The target is a cupin domain-containing protein from Azospirillum.

Target sequence: MPTADVVRWCDLPSHSAGGVKRHEFLGAGASLKHVAVSAGTSAPRHSHAHEQFVIVVEGRVLLTCEAGPVDLRPGMVIRFDPDAWHSADFVEDTVLIEVNLQPAG

Starting minibinder sequence: GPFDWDKAYEKFKEAVEELGEVVERTKSLKKKRAASEKVLKALNEFGDNLPSYIAWAILSHLDDPDALAEVALEYLDEIKRLGEEAK

Here is the predicted structure of the unmutated complex.
Amino acid sequence: MPTADVVRWCDLPSHSAGGVKRHEFLGAGASLKHVAVSAGTSAPRHSHAHEQFVIVVEGRVLLTCEAGPVDLRPGMVIRFDPDAWHSADFVEDTVLIEVNLQPAG
Amino acid sequence: GPFDWDKAYEKFKEAVEELGEVVERTKSLKKKRAASEKVLKALNEFGDNLPSYIAWAILSHLDDPDALAEVALEYLDEIKRLGEEAK
């Protein structure tokens, strides 16, 4: 029987270090992450083998990608193709939601 | 009080080496995630002492044990040096 799962981020497993705290919620087609990031955090240049959406809930991210610099603020969403590189500087305390698409089964 | 870098580093190194072995020897996601959890717990013990760029790089792979093993291994020498510099 199909069901629904209602969770609170604070009740999910979390991992933190260096001003970054992540909660993870796994689905069959995607994983969702709630990410709280302290102001002054830097995300070094990286990429993912999967498609990713990043939703800014609070704060501000100065993101660099191949298309150039992007100033991300609450209400904005960015989508990365697989292997699309990016780096980021978090100029404020920031809350993101990441949607990471699972590879096709 | 002063953070015990040596203890945190040794726990992290041990967990990273274990994960490296697990990802080499099995395809079991359950075993890989259990070993990944040990790495992530050891990383948590650094708290605010760990530079943000290292924390971001490693935590970005928490759901991919193979990538986590590779990235965490790449940062071992740097984390050790940070502990030496903190003395």

All structures and binding effects here are computed estimates, and none has been tested experimentally.

## Variant 1: L43P and L59V

In the starting binder, Leu43 on helix 2 rested against target Ala17. Leu59 on helix 3 covered target His15, Ser16 and Val20, and its backbone hydrogen-bonded to target Arg22. With this parent sequence as the baseline, the changes lowered predicted affinity.

No reliable bound structure emerged. Proline may have distorted the helix, or the shorter valine may have lost reach, but the effects could not be separated.

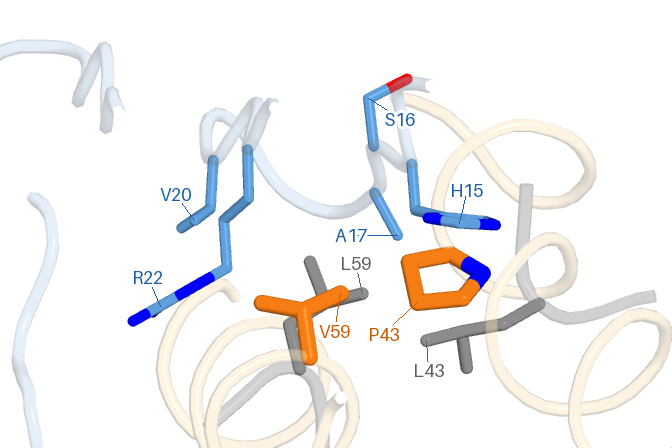
L43P and L59V overlaid on the parent's pose near target His15, Ala17 and Val20, with old side chains gray, new ones orange and target residues blue. Dashes in these pictures mark polar contacts in a single prediction; the discussion ignores those that don't recur across predictions.

## Variant 2: D48E and L50Y

Both positions lay in a binder loop, where Asp48 grazed target Gly19 and Leu50 brushed target Ala17 and Gly18. The prediction for the pair: a worse binder.

Its placement on the target was uncertain. A tyrosine ring may have been too bulky beside binder Gly47, which made a backbone hydrogen bond to target Gly18.

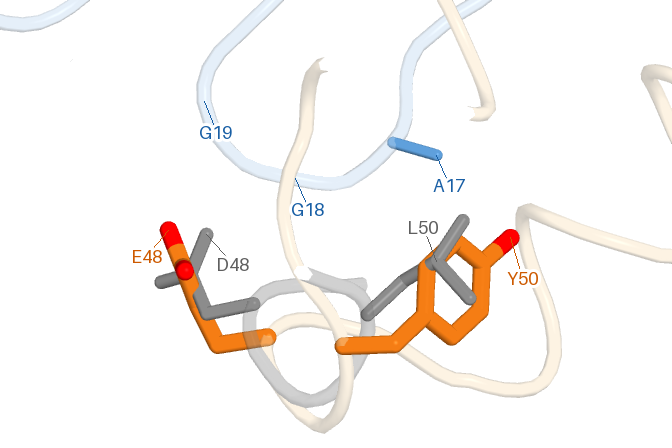
D48E and L50Y overlaid on the parent's pose beside target Ala17, Gly18 and Gly19.

## Variant 3: S52M and A55Q

On binder helix 3, Ser52 touched target Thr41 and hydrogen-bonded to the backbone of target Ser42, while Ala55 sat against target Ala17 and Gly18. The short version: likely worse binding.

The complex could not be modeled with confidence. Both changes enlarged small residues lying close to the target, so crowding was plausible, and methionine also lacked serine's hydroxyl.

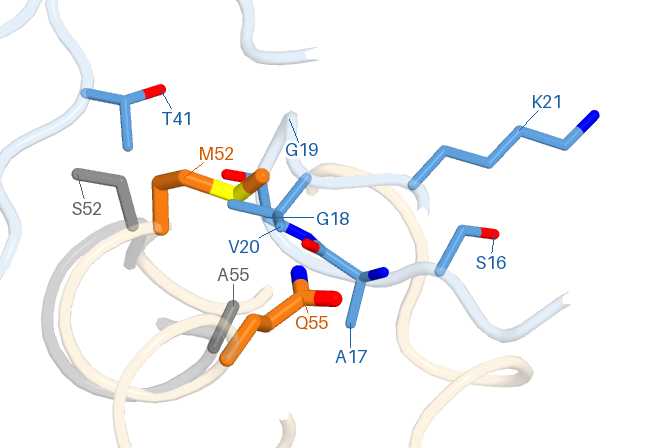
S52M and A55Q overlaid on the parent's pose near target Ala17, Gly18, Val20 and Thr41.

## Variant 4: L43K and L50F

Binder Leu43 and Leu50 both faced target Ala17, although Leu50 only just reached it. Replacing them likely disfavored complex formation.

There was no dependable pose to inspect. An alanine methyl offers nothing to a lysine's charge, and phenylalanine may have crowded the loop, so either change could have been responsible.

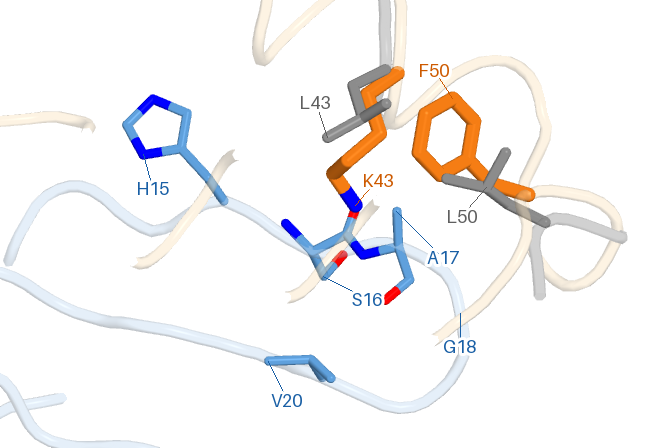
L43K and L50F overlaid on the parent's pose around target Ser16, Ala17 and Gly18.

## Variant 5: L62Y

Binder Leu62, in the loop after helix 3, lay against target Arg22, Glu24 and Lys33. Relative to the parent sequence, tyrosine lowered predicted affinity.

This change alone left the binding mode unresolved. Perhaps the large, rigid ring could not fit among those long, charged side chains.

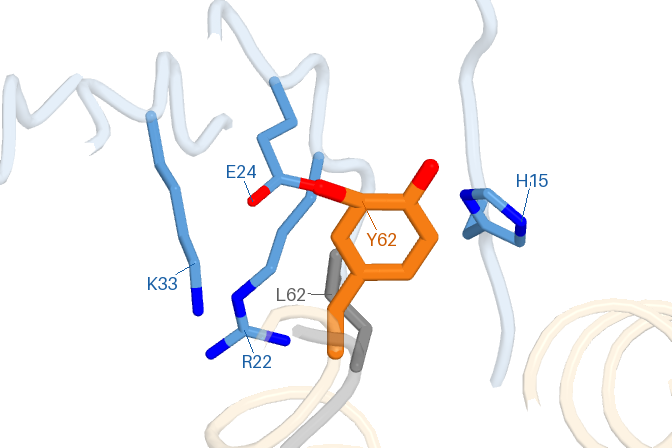
L62Y with target Arg22, Glu24 and Lys33.

## Variant 6: S52V and W56M

Binder Ser52 met target Thr41 and Ser42. One helical turn along, Trp56 spread across target Val20, Ala43, Pro44, His46 and Phe90. S52V with W56M: a worse binder, by prediction.

No convincing complex was obtained. Valine had no hydroxyl to offer, and flexible methionine may have been a poor substitute for a broad ring on this largely nonpolar patch.

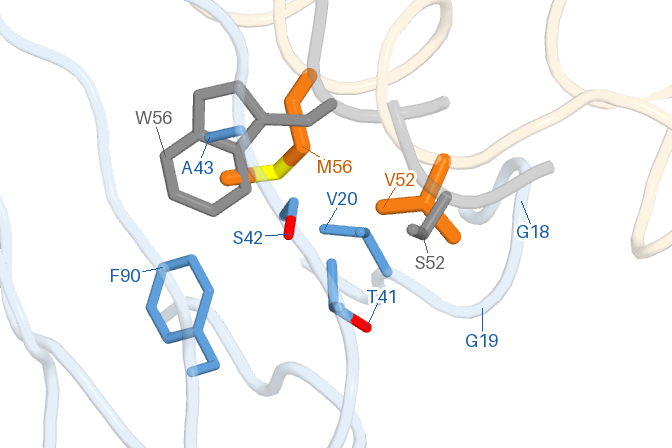
S52V and W56M near target Val20, Thr41, Ala43 and Phe90.

## Variant 7: S52Q and Y53T

These changes replaced binder Ser52, beside target Thr41 and Ser42, and binder Tyr53, which leaned on target Pro44. In short, binding was likely worse, and the starting design remained the parent sequence.

The bound arrangement was again uncertain. Aromatic rings often stack well on proline, which threonine could not imitate. Losing serine may also have mattered, although none of these variants changed it alone.

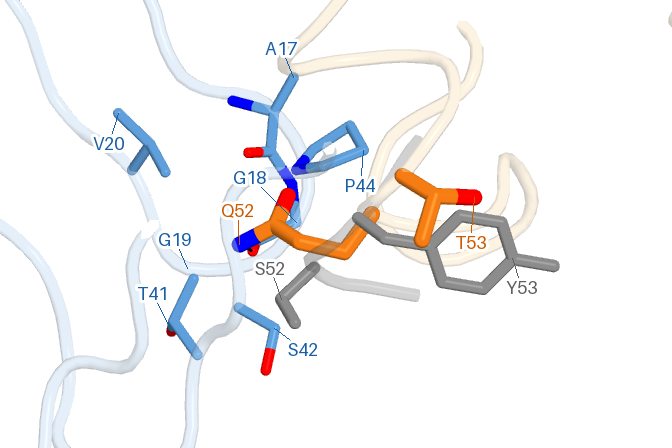
S52Q and Y53T near target Thr41, Ser42 and Pro44.

## Variant 8: A57M

Ala57 on binder helix 3 made only glancing contact with target Pro44. Methionine was predicted to favor complex formation strongly, and this variant became the parent sequence.

Met57 lay against target Pro44 and His46, suggesting that its longer nonpolar side chain filled space alanine had left empty. Nearby contacts shifted too. Binder Trp56 gained target Val37 while losing Val20 and Pro44, binder Leu59 settled against target Arg22, and binder Ala55 lost target Gly18.

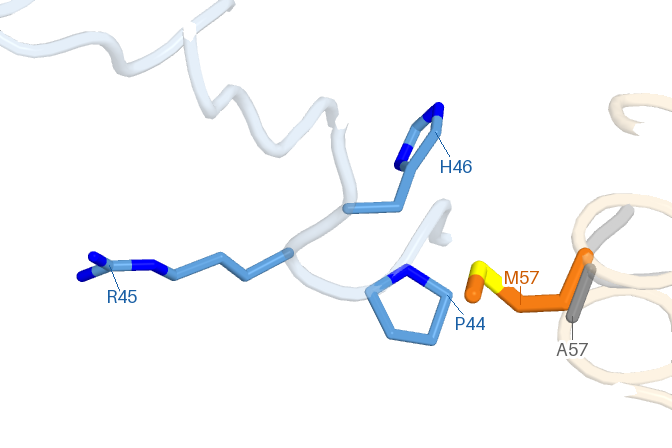
A57M beside target Pro44, Arg45 and His46.

## Variant 9: L40R and L50I

Leu40 on binder helix 2 rested on target His15, and binder Leu50 skimmed target Ala17 and Gly18. Against the new parent sequence, the changes sharply lowered predicted affinity.

Arg40 touched and hydrogen-bonded to target His15, and Ile50 packed against target Ala17. However, binder Glu37 lost its own hydrogen bond to that histidine, and binder Arg33 lost its salt bridge to target Glu24. Arginine may have displaced a better partner while being costly to strip of water, though a contribution from isoleucine could not be excluded.

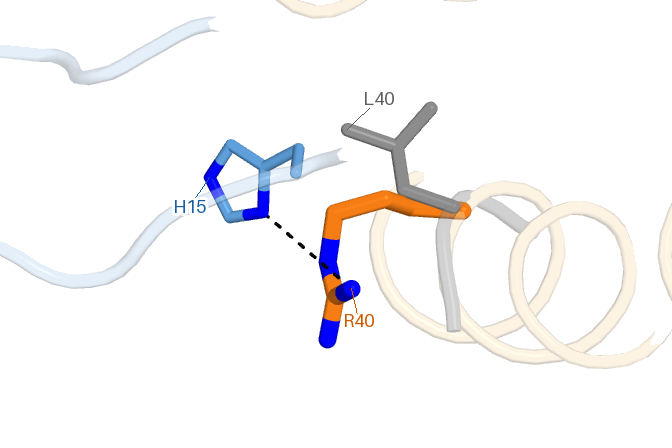
L40R beside target His15.

## Variant 10: L40P and Y53F

Binder Leu40 contacted target His15, and binder Tyr53 contacted target Pro44. The computed result: essentially no change in binding, so the parent sequence stayed.

Both new residues kept those partners, suggesting that the ring at position 53 mattered more than its hydroxyl. Binder Arg33 lost its salt bridge, while binder Ser52 gained a hydrogen bond to target Thr41 and binder Trp56 reached target Val20 and Leu96. Such gains may have offset the usual cost of proline in a helix.

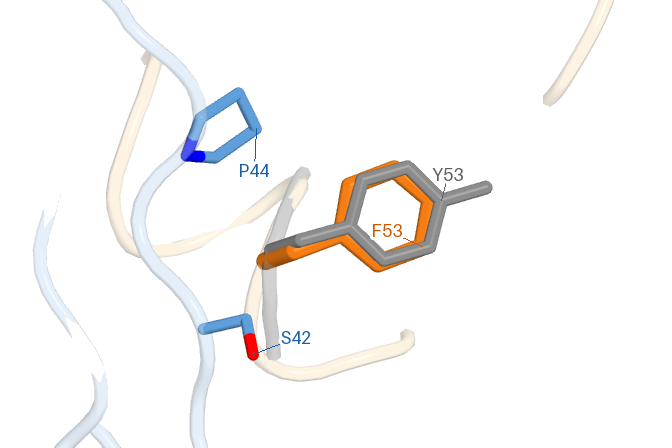
Y53F beside target Ser42 and Pro44.

## Variant 11: L40M and W56Y

In the parent sequence, Leu40 touched target His15, and Trp56 covered target Val37, Ala43, His46 and Phe90. The short version: likely better binding. Both changes were carried forward alongside A57M.

Met40 stayed on target His15, while Tyr56 traded target His46 for Val20 and kept its other partners. New hydrogen bonds joined binder Asn44 to target His15 and binder Ser52 to target Thr41. The smaller aromatic may have seated the helix better, or methionine may have molded better to the histidine, but neither was tested alone.

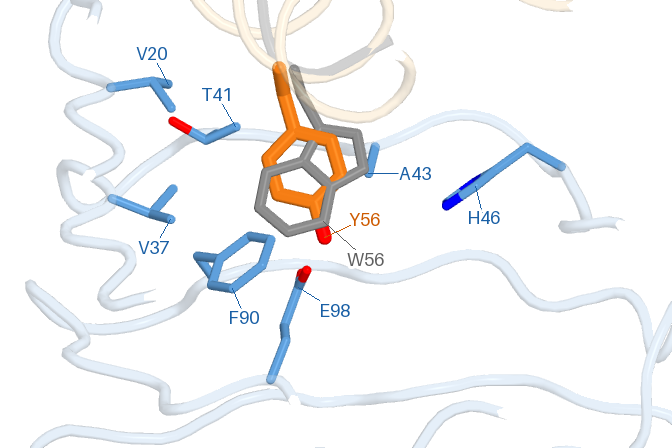
W56Y among target Val20, Val37, Ala43, His46 and Phe90.

## Variant 12: E37Q and M57R

Glu37 on binder helix 2 hydrogen-bonded to target His15 but sat near the like charge of target Glu24. Binder Met57 lay on target Pro44 and His46. Together, the changes likely disfavored complex formation by a wide margin.

Gln37 kept the hydrogen bond without the repulsion, and Arg57 kept both partners, so the contacts did not explain the drop. One possibility was the cost of partly burying a charge where methionine had been.

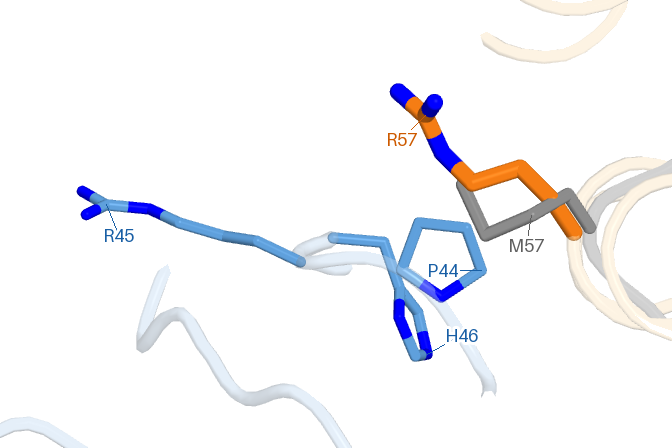
M57R beside target Pro44, Arg45 and His46.

## Variant 13: R33G and D63P

Arg33 on binder helix 2 formed a salt bridge with target Glu24. Binder loop residue Asp63, though close to that same negative charge, paired with target Lys33 and hydrogen-bonded to target Ser31. Compared with the parent sequence, the changes greatly lowered predicted affinity.

No trustworthy pose remained. Removing both charged side chains probably cost their interactions, and glycine and proline may also have disturbed the local backbone.

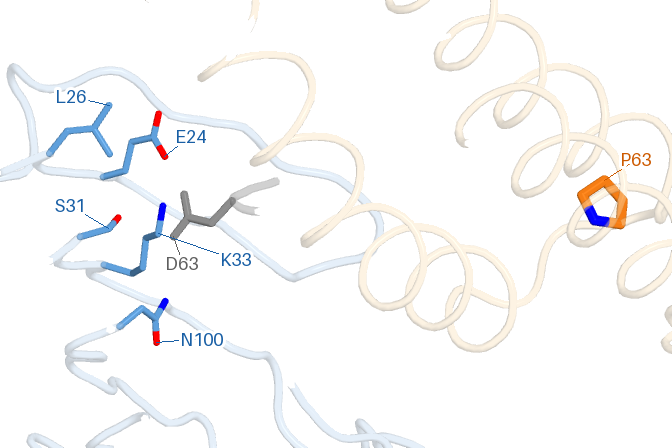
D63P overlaid on the parent's pose near target Glu24, Ser31 and Lys33.

## Variant 14: N44D and L62S

Asn44 on binder helix 2 lay against target His15, hydrogen-bonding to it and to the backbone of target Ser16. Binder Leu62 by now only grazed target His15 and Glu24. The prediction: a better binder, which became the parent sequence.

Asp44 preserved asparagine's contacts, while Ser62 hydrogen-bonded to target Arg22 and Glu24. Backbone hydrogen bonds also appeared from binder Ser60 to target Lys33 and from binder Asp63 to target Glu24, although binder Arg33 lost its salt bridge. A small polar residue plausibly suited this charged patch better than leucine or tyrosine, but aspartate may have shared the credit.

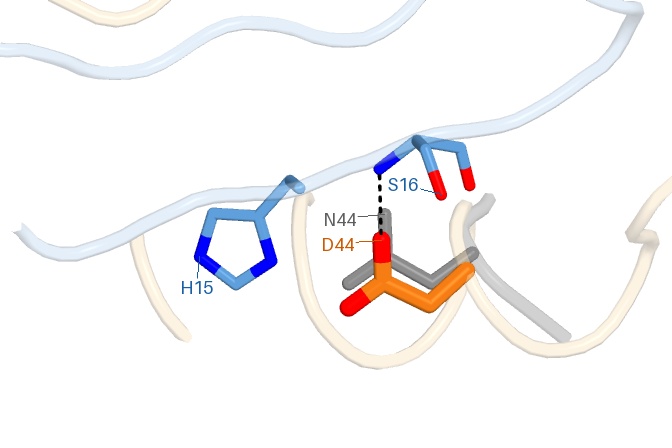
N44D beside target His15 and Ser16.

## Variant 15: D44S

Binder Asp44 engaged both target His15 and the backbone of target Ser16. In brief, serine likely meant worse binding, and it was not kept.

Ser44 held the backbone hydrogen bond but lost the histidine. Binder Leu59 also left that histidine, and binder Leu43 and Leu50 came off target Ala17. New hydrogen bonds to target Lys33 and Asn100 apparently did not compensate. Serine was probably too short to bridge both partners as asparagine and aspartate had.

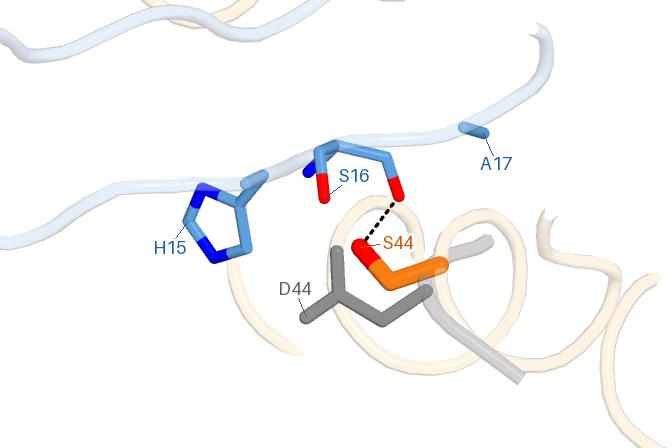
D44S beside target His15, Ser16 and Ala17.

## Variant 16: K41L

Lys41 on binder helix 2 scarcely reached target His15. Leucine likely left complex formation about the same, and the parent sequence was retained.

Leu41 did settle against the histidine, but this may have added little because other binder residues already surrounded it.

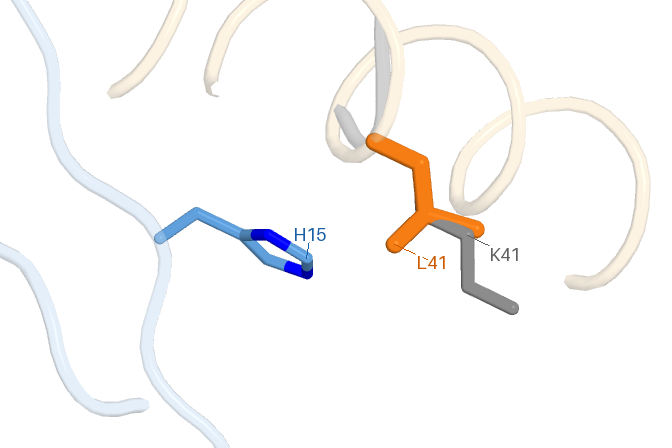
K41L beside target His15.

## The best design and what the target favored

Variant 14 ranked highest, carrying L40M, N44D, W56Y, A57M and L62S. It was predicted to bind far better than the start, with a confidently modeled interface.

Final sequence: GPFDWDKAYEKFKEAVEELGEVVERTKSLKKKRAASEKVMKALDEFGDNLPSYIAYMILSHSDDPDALAEVALEYLDEIKRLGEEAK

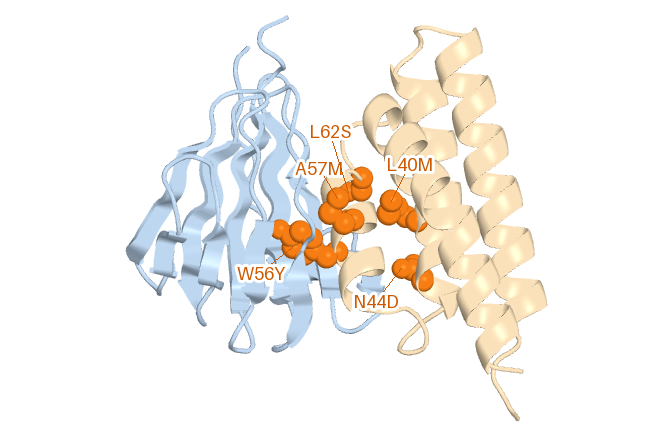
The whole final complex, with the target pale blue, the binder pale orange and side chains that differ from the start shown as orange spheres.

On binder helix 3, the predictions favored methionine at 57 against target Pro44 and His46, the clearest gain from a single change. They also favored an aromatic at 56, with tyrosine covering target Val20, Val37, Ala43 and Phe90 in the best design. Paired changes gave weaker support for keeping a ring at 53, small residues at 52 and 55, and leucine at 59.

Around target His15 and Ser16, the favored binder had Glu37 as a hydrogen-bond partner, a nonpolar residue at 40, and aspartate or asparagine at 44. Binder Leu43 and Leu50 covered target Ala17, beside the backbone bond from binder Gly47 to target Gly18. At the target's charged Arg22, Glu24 and Lys33, the predictions favored a polar binder loop carrying Ser62 and Asp63.

The isolated changes to avoid were tyrosine at binder position 62 and serine at 44. With less certainty, because they came in pairs, the predictions also argued against positive charges at 40, 43 and 57, aromatics at 50, and proline at 43 or 63.